# A nanobody against the cellobiose-specific PTS IIB component of Spiroplasma

The target is the IIB component of a cellobiose-specific phosphotransferase system (PTS) from Spiroplasma, or possibly one domain of it: MKKISLICSAGISTNRILDKINDVIAKNNYDMQFFAITPEELENDDYDIILLAPQVEYLTTKIRAILKNSKVVVLPSELYINNDSEGIINFVNTLFD

The starting binder is a 118-residue nanobody: QVQLQESGGGLVQAGGSLRLSCAASGYTDGIDLMGWYRQAPGKEREFVAAIDLGGFIIYADSVKGRFTISRDNAKNTVYLQMNSLKPEDTAVYYCAAFDERYGDLAYWGQGTQVTVSS

Computed backbone of the complex, before any changes:
């Protein structure tokens, strides 16, 4: 089971995009689990992939410097803005190589 | 250049508390993210906690709920309040500061010993 976090600004709800992602995961039986968290909820070595929403891209190098065992990437703006749940999962699948 | 000086280490009984300090001096205008790492004898250095100027805080899972990181920006000083200490917390604690030119932690203190007796 791969654990993926999507990190968003504090106080911003991402329930709609997470619900869509979870629906795609369940429909296709992907071995993945997505969490929507704030930066303050991030813990050391808890996630295989850490996706940063575009608005928190400024944390990329800081998180990478701290969490060297996680793959830290910024989610492409197009996928995030358009709530492209299938595109997000496809993007994540390219990171497991 | 930036120099980091740790203080506050010592010997304490299990269940006790210590407060570490890390004072930054020199050219500190670009210092944003600062934090703590620790290294026990024969082990690799591991992350403990970090804090930046914007309110980003992260803890290692092993210390969350027991340790609190804070900072005094006027003094360029970061603190680590360590409560409910356990023997496995015994280590040399190092202060570190992020350098955005390298995209990594580039400045390190000399370390301060914390010893927790059972």
């Amino acid at each position: 089971m791969k654990k993926i976090s999507l990190i968003c600004s504090a106080g911003i709800s991402t329930n709609r995009i997470l619900d869509k992602i979870n629906d795609v995961i369940a429909k296709n039986n992907y071995d993945m689990q997505f969490f929507a968290i704030t930066p303050e909820e991030l813990e050391n070595d808890d996630y295989d992939i850490i996706l940063l929403a575009p608005q928190v891209e400024y944390l990329t190098t800081k998180i990478r410097a701290i969490l060297k065992n996680s793959k830290v990437v910024v989610l492409p703006s197009e996928l995030y803005i358009n709530n492209d749940s299938e595109g997000i999962i496809n993007f994540v699948n390219t990171l497991f190589d | 250049q930036v120099q980091l000086q740790e203080s506050g280490g010592g010997l304490v009984q299990a269940g006790g508390s210590l407060r570490l300090s890390c004072a930054a001096s020199g050219y500190t205008d670009g210092i944003d993210l600062m934090g703590w790492y620790r290294q026990a004898p024969g082990k690799e250095r591991e992350f403990v906690a970090a804090i930046d100027l914007g309110g980003f805080i992260i803890y290692a899972d092993s210390v969350k709920g027991r340790f609190t990181i804070s900072r005094d920006n006027a003094k360029n000083t970061v603190y680590l309040q360590m409560n409910s200490l356990k023997p496995e917390d015994t280590a040399v604690y190092y202060c570190a500061a992020f350098d955005e030119r390298y995209g990594d932690l580039a400045y390190w203190g000399q370390g301060t010993q914390v010893t927790v007796s059972s």

Residues are numbered sequentially along each chain, not by an antibody scheme. All structures and changes in binding come from prediction, not measurement.

## The site

The site combines helical target residues (P39, E40, L59, T61, K62, I63, A65, I66) with loop residues (L42 to D46, L67, K68). At the start, binder L33, F47, F56, I58 and F98 pack against this surface. Binder D32 and D52 form salt bridges with target K62, binder D104 with target K68, and binder K64 with target E43.

Each variant is built on and compared with the reference, the best design so far.

## The face around target K62 and I66

The first variant carries A50→D and F56→W in CDR2, and F98→V in CDR3. Binder A50 grazes target I66, F56 rests on target P39 and L59, and F98 on target T61, K62 and A65. The variant scores below the reference and has no reliable pose. A carboxylate beside the hydrophobic I66 may be costly, although no mutation is isolated.

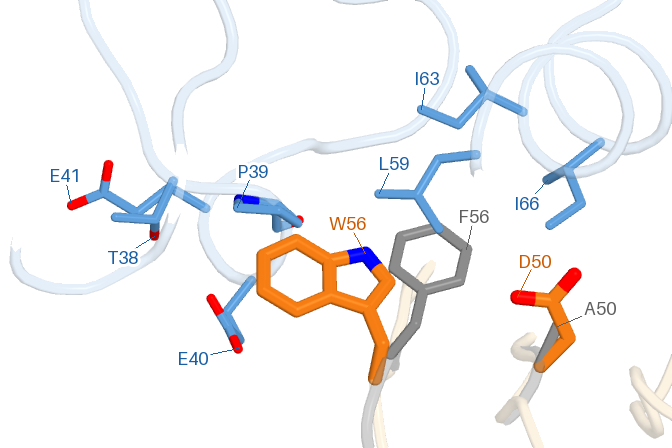
F56→W and A50→D laid onto the reference pose near target P39, L59 and I66, with old side chains gray, new ones orange and target residues blue. Each close-up shows one of several predicted models, with close polar atoms joined by dashes; the description keeps to bonds found in a majority of the models.

Next come G54→D, Y59→M and A106→V. Binder G54 and A106 have no steady contact, and Y59 only brushes target E43 and N44. This set is predicted to diminish binding, and its placement is uncertain. Such sparse contacts do not explain the loss.

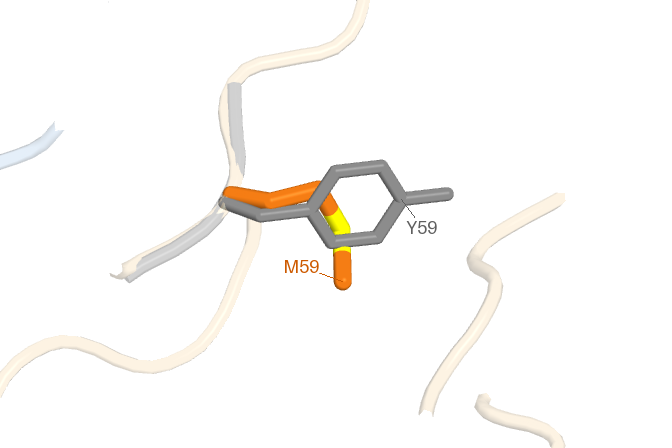
Y59→M laid onto the reference pose, with no target residue close enough to draw.

Another variant combines L53→R, Y59→M and F98→L. Binder L53 has no lasting contact, Y59 skims target E43 and N44, and F98 covers target T61, K62 and A65. It is superior by the score, and all three mutations enter the reference. Binder L98 keeps T61 and K62, M59 brushes E43, and R53 finds no partner. Binder D52 now also packs on K62, while I58 loses target L67. The ring at 98 seems dispensable, but the source of the gain is unclear.

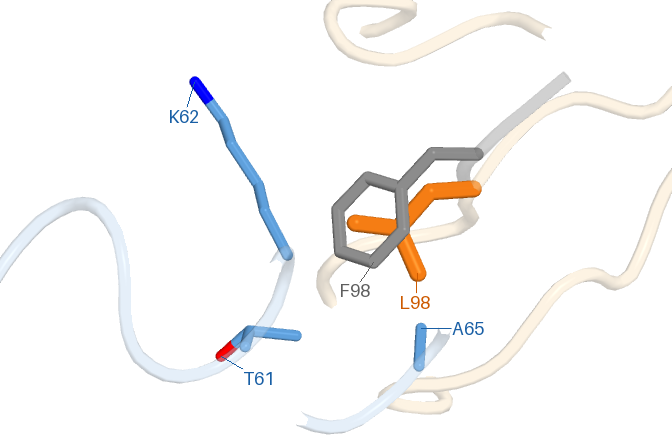
F98→L beside target T61, K62 and A65.

D52→W, M59→N and G103→Y follow. Binder D52 packs and pairs with target K62, M59 lightly touches target E43, and G103 grazes target T61 and A65. The variant scores far below the reference, with no dependable pose. Tryptophan cannot form the salt bridge, and two new rings may crowd the surface.

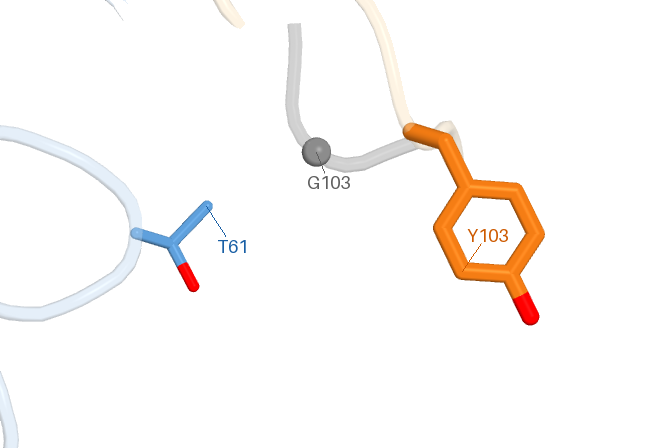
G103→Y laid onto the reference pose near target T61.

The next mutations are D32→E and L33→F in CDR1, with F56→I. Binder D32 pairs with target K62, L33 lies on target K62 and I66, and F56 now spans target P39, L59, K62 and I63. The prediction is greatly diminished binding and no settled pose. Glutamate keeps the charge, so shape is the likelier problem: two side chains grow beside K62 while 56 loses its broad ring.

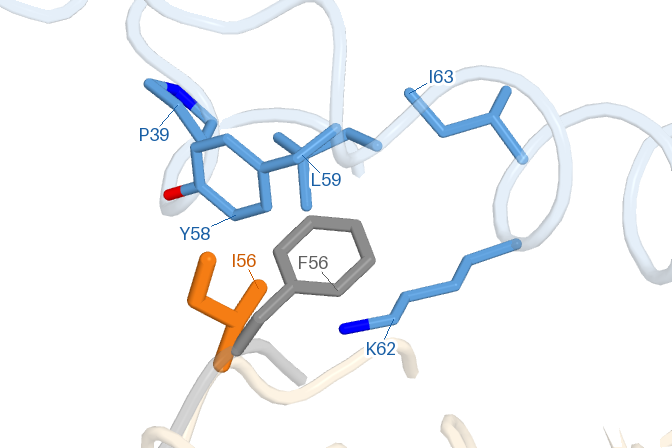
F56→I laid onto the reference pose among target P39, L59, K62 and I63.

D52→N and D104→N neutralize the binder's partners for target K62 and K68, while F56→Y adds a hydroxyl to the ring on target P39, L59, K62 and I63. This variant is far inferior by the score and cannot be placed reliably. Asparagine resembles aspartate in shape but lacks its charge, so the two forfeited salt bridges are plausible causes.

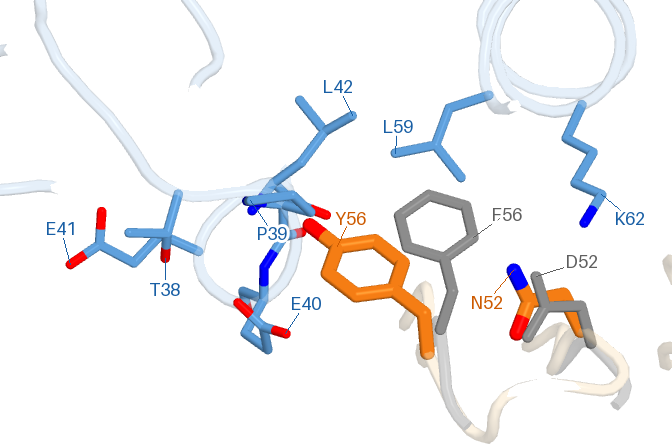
F56→Y and D52→N laid onto the reference pose near target P39, L59 and K62.

## CDR2 and the neighboring target loops

Within CDR2, A50→V, F56→V and I58→E are made together. Binder A50 grazes target I66, I58 packs on it, and F56 covers the patch between target P39 and I63. Predicted binding diminishes sharply, and no trustworthy pose emerges. Valine probably covers too little of that patch, and glutamate brings charge to a hydrophobic spot near target E43.

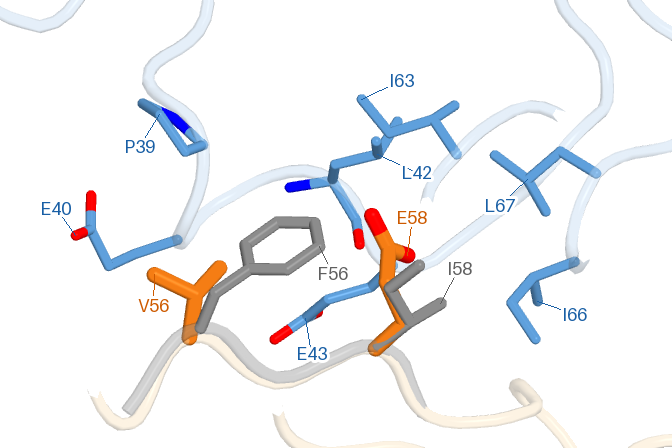
F56→V and I58→E laid onto the reference pose near target P39, L42, E43 and I66.

The following variant carries L33→V, F56→W and Y102→I. Binder L33 touches target K62 and I66, F56 touches target P39, L59, K62 and I63, and Y102 has no steady partner. It is predicted to boost binding and becomes the reference.

Binder V33 keeps both contacts, and I102 makes none. W56 packs on target E40, L42 and K62 and hydrogen-bonds to the backbone of P39 and L42. The framework also engages: binder Y37 bonds to the backbone of target I66, and F47 reaches target D45 and L67. Some packing on target K62 and E43 is lost.

Tryptophan offers a broad ring and an NH donor, which may suit a hydrophobic patch edged by exposed backbone. It did not rescue the first variant, however, so its value seems to depend on the accompanying residues.

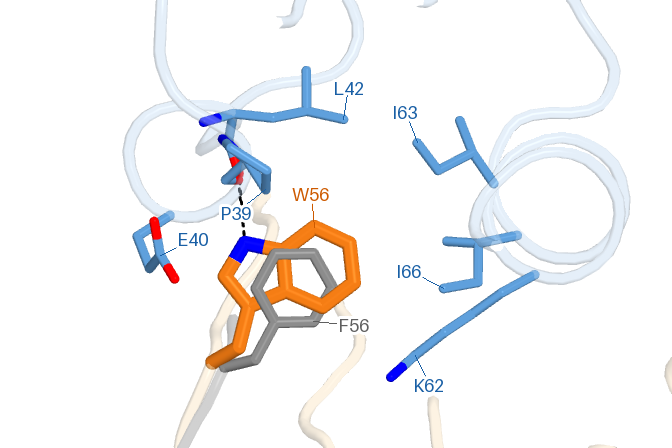
F56→W, with the old binder laid onto the new pose, near target P39, E40, L42 and K62.

I57→T, D104→E and L105→G act at the margins. Binder I57 skims target L42 and E43, D104 pairs with target K68, and L105 brushes target A65 and K68. The result scores far below the reference and lacks a reliable pose. A longer acid may misalign the salt bridge, or glycine may loosen CDR3.

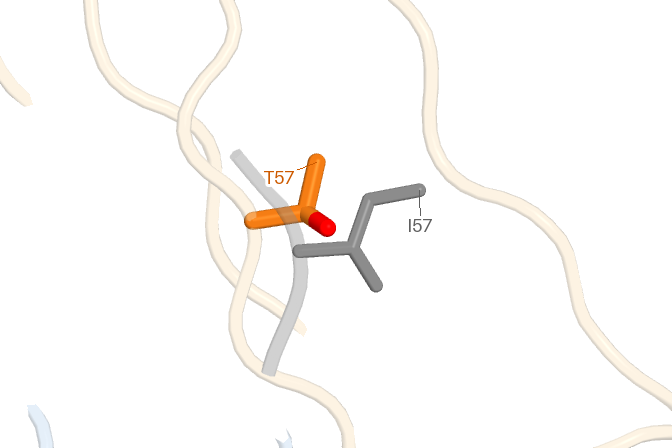
I57→T, with no target residue close enough to draw.

D32→E and D104→Q alter the binder's partners for target K62 and K68. They accompany I58→H, at a residue now nestled among target L42, E43, N44, I66 and L67. The variant is much inferior by the score, its position unresolved. Polar histidine probably suits this largely hydrophobic groove poorly, and glutamine removes a charge.

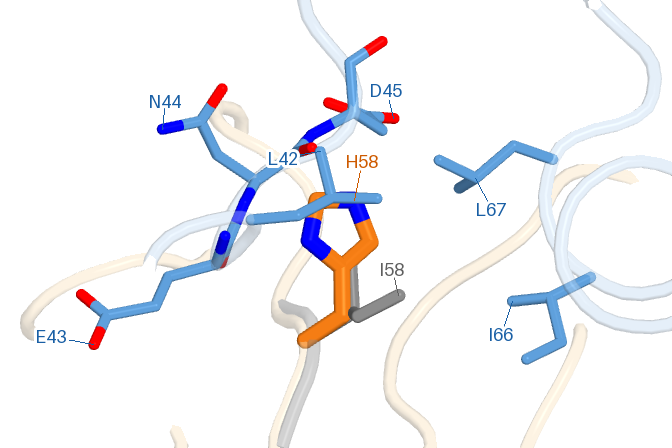
I58→H laid onto the reference pose among target L42, E43, N44, I66 and L67.

## CDR1 and CDR3 beside the target lysines

V33→P, L98→F and D104→N come next. Binder V33 packs on target K62 and I66, L98 on K62, and D104 pairs with target K68. Together they are predicted to diminish binding greatly, leaving no credible pose. Phenylalanine was accommodated at 98 in the starting design, so suspicion falls more on proline's backbone constraint and the missing charge.

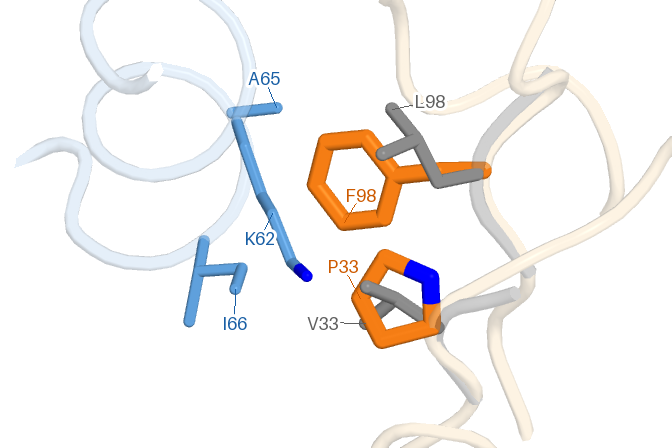
V33→P and L98→F laid onto the reference pose beside target K62, A65 and I66.

Another variant introduces G54→D, L98→D and A106→V. Of the old residues, only binder L98 has a steady contact, with target K62. It scores above the reference, and all three mutations are carried forward. None of the new residues touches the target consistently. Binder W56 gains target I63 but loses its bond to the L42 backbone, and binder I58 loses target E43.

Added negative charge near K62 might help, though the contacts do not establish this. G54→D and A106→V appeared earlier in an inferior variant, so a set's outcome need not apply to each member.

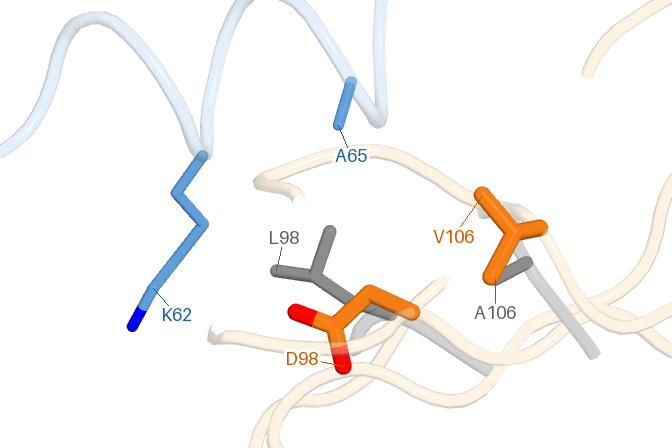
L98→D and A106→V near target K62 and A65.

## The hydrophobic center and its rim

D29→F is combined with the reversions V33→L and W56→F. Binder D29 has no steady contact, and V33 lies on target K62 and I66. W56 bonds to the backbone of target P39 and packs on P39, L42, L59, K62 and I63. The variant is far inferior by the score.

Binder F29 makes no steady contact and L33 keeps both partners, but F56 holds only P39 and L59. Binder Y37 loses its hydrogen bond, F47 loses target D45 and L67, and binder D61 approaches the like-charged target E43. The reversions appear to undo the earlier framework fit.

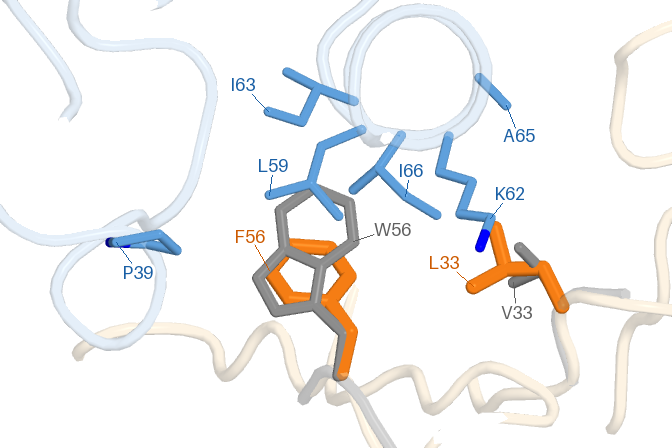
W56→F and V33→L, with the old binder laid onto the new pose, near target P39, L59, K62 and I66.

V33→I, D52→L and I58→F are tried together. Binder V33 touches target K62 and I66, D52 pairs with K62, and I58 contacts target L42, N44, I66 and L67. The variant scores far below the reference.

Binder I33 keeps its contacts, L52 merely packs on K62, and F58 touches only target I63 and I66. Binder W56 loses its hydrogen bond and part of its packing. Binder D98 and E100 form new salt bridges with K62, but these evidently do not make up for a disturbed CDR2.

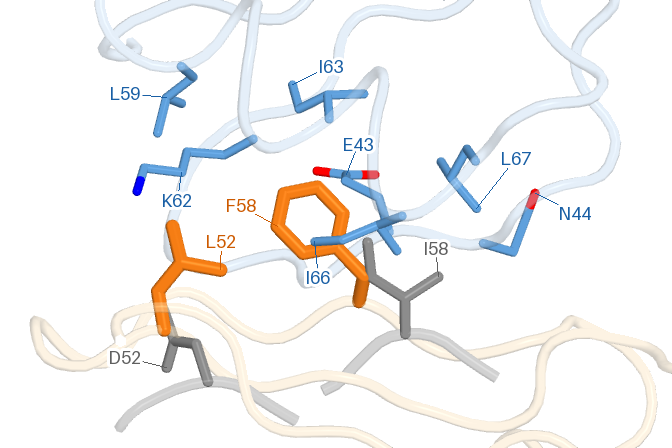
I58→F and D52→L near target K62, I63, I66 and L67.

V33→L and W56→F return, now with M59→Y. Binder V33 sits on target K62 and I66, W56 anchors the P39 patch, and M59 shares a backbone-to-backbone hydrogen bond with target E43. Binding is predicted to diminish steeply.

Binder L33 keeps its contacts, F56 packs on target P39, L59 and I63 without a hydrogen bond, and Y59 only brushes E43 and N44. The same Y37 and F47 contacts disappear as before. This repetition implicates the shared reversions, without separating position 33 from 56.

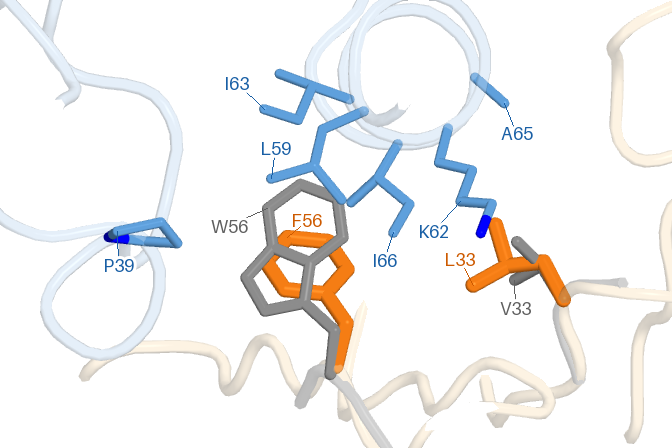
W56→F and V33→L, with the old binder laid onto the new pose, beside target P39, K62, I63 and I66.

W56→M, I58→Y and D104→V replace the binder residues that contact the target's P39 patch, its L42–L67 groove and K68, respectively. The variant is much inferior by the score and has no convincing pose. It gives up a hydrogen-bond donor and a charge while putting a ring in the groove, and any of these could contribute.

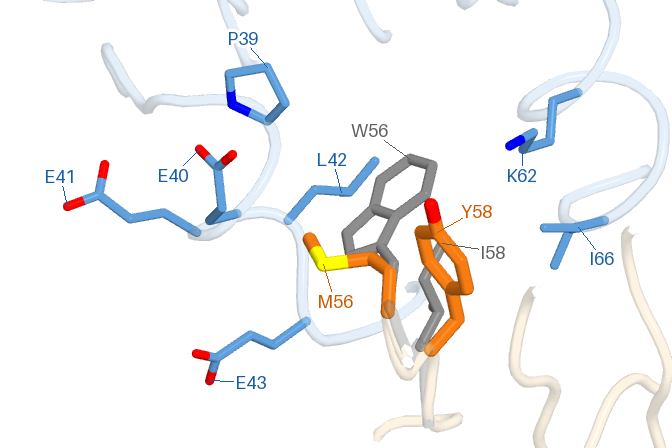
I58→Y and W56→M laid onto the reference pose near target P39, L42, E43 and I66.

## What this target asks of a binder

The best design is the reference obtained with G54→D, L98→D and A106→V. It also carries L33→V, L53→R, F56→W, Y59→M and Y102→I. It scores far above the start, and its interface is predicted with moderate confidence.

Its sequence is: QVQLQESGGGLVQAGGSLRLSCAASGYTDGIDVMGWYRQAPGKEREFVAAIDRDGWIIMADSVKGRFTISRDNAKNTVYLQMNSLKPEDTAVYYCAADDERIGDLVYWGQGTQVTVSS

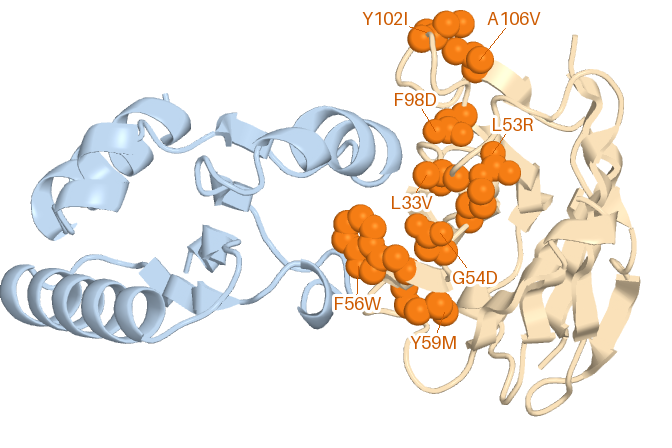
The final complex, with the target pale blue, the binder pale orange and side chains that differ from the start as orange spheres.

Because mutations always came in groups, the preferences at single positions are inferences. At the center, the predictions favor tryptophan at binder 56, covering target P39, L42, L59, K62 and I63 and bonding to the P39 backbone. It works alongside a compact valine at 33 and isoleucine at 58, with a small A50 against target I66. Binder Y37 and F47 extend the contact around target I66, and the backbone of M59 bonds to target E43.

Around this center, the predictions favor complementary charges: aspartates at binder 32 and 52 for target K62, aspartate at 104 for target K68, and lysine at 64 for target E43. Position 98 does not appear to need a hydrophobic side chain.

The predictions disfavor polar or aromatic replacements at 58, a smaller side chain at 56, and added bulk or proline at 33. Every variant that replaces D32, D52 or D104 also scores far below its reference, even when glutamate preserves the charge.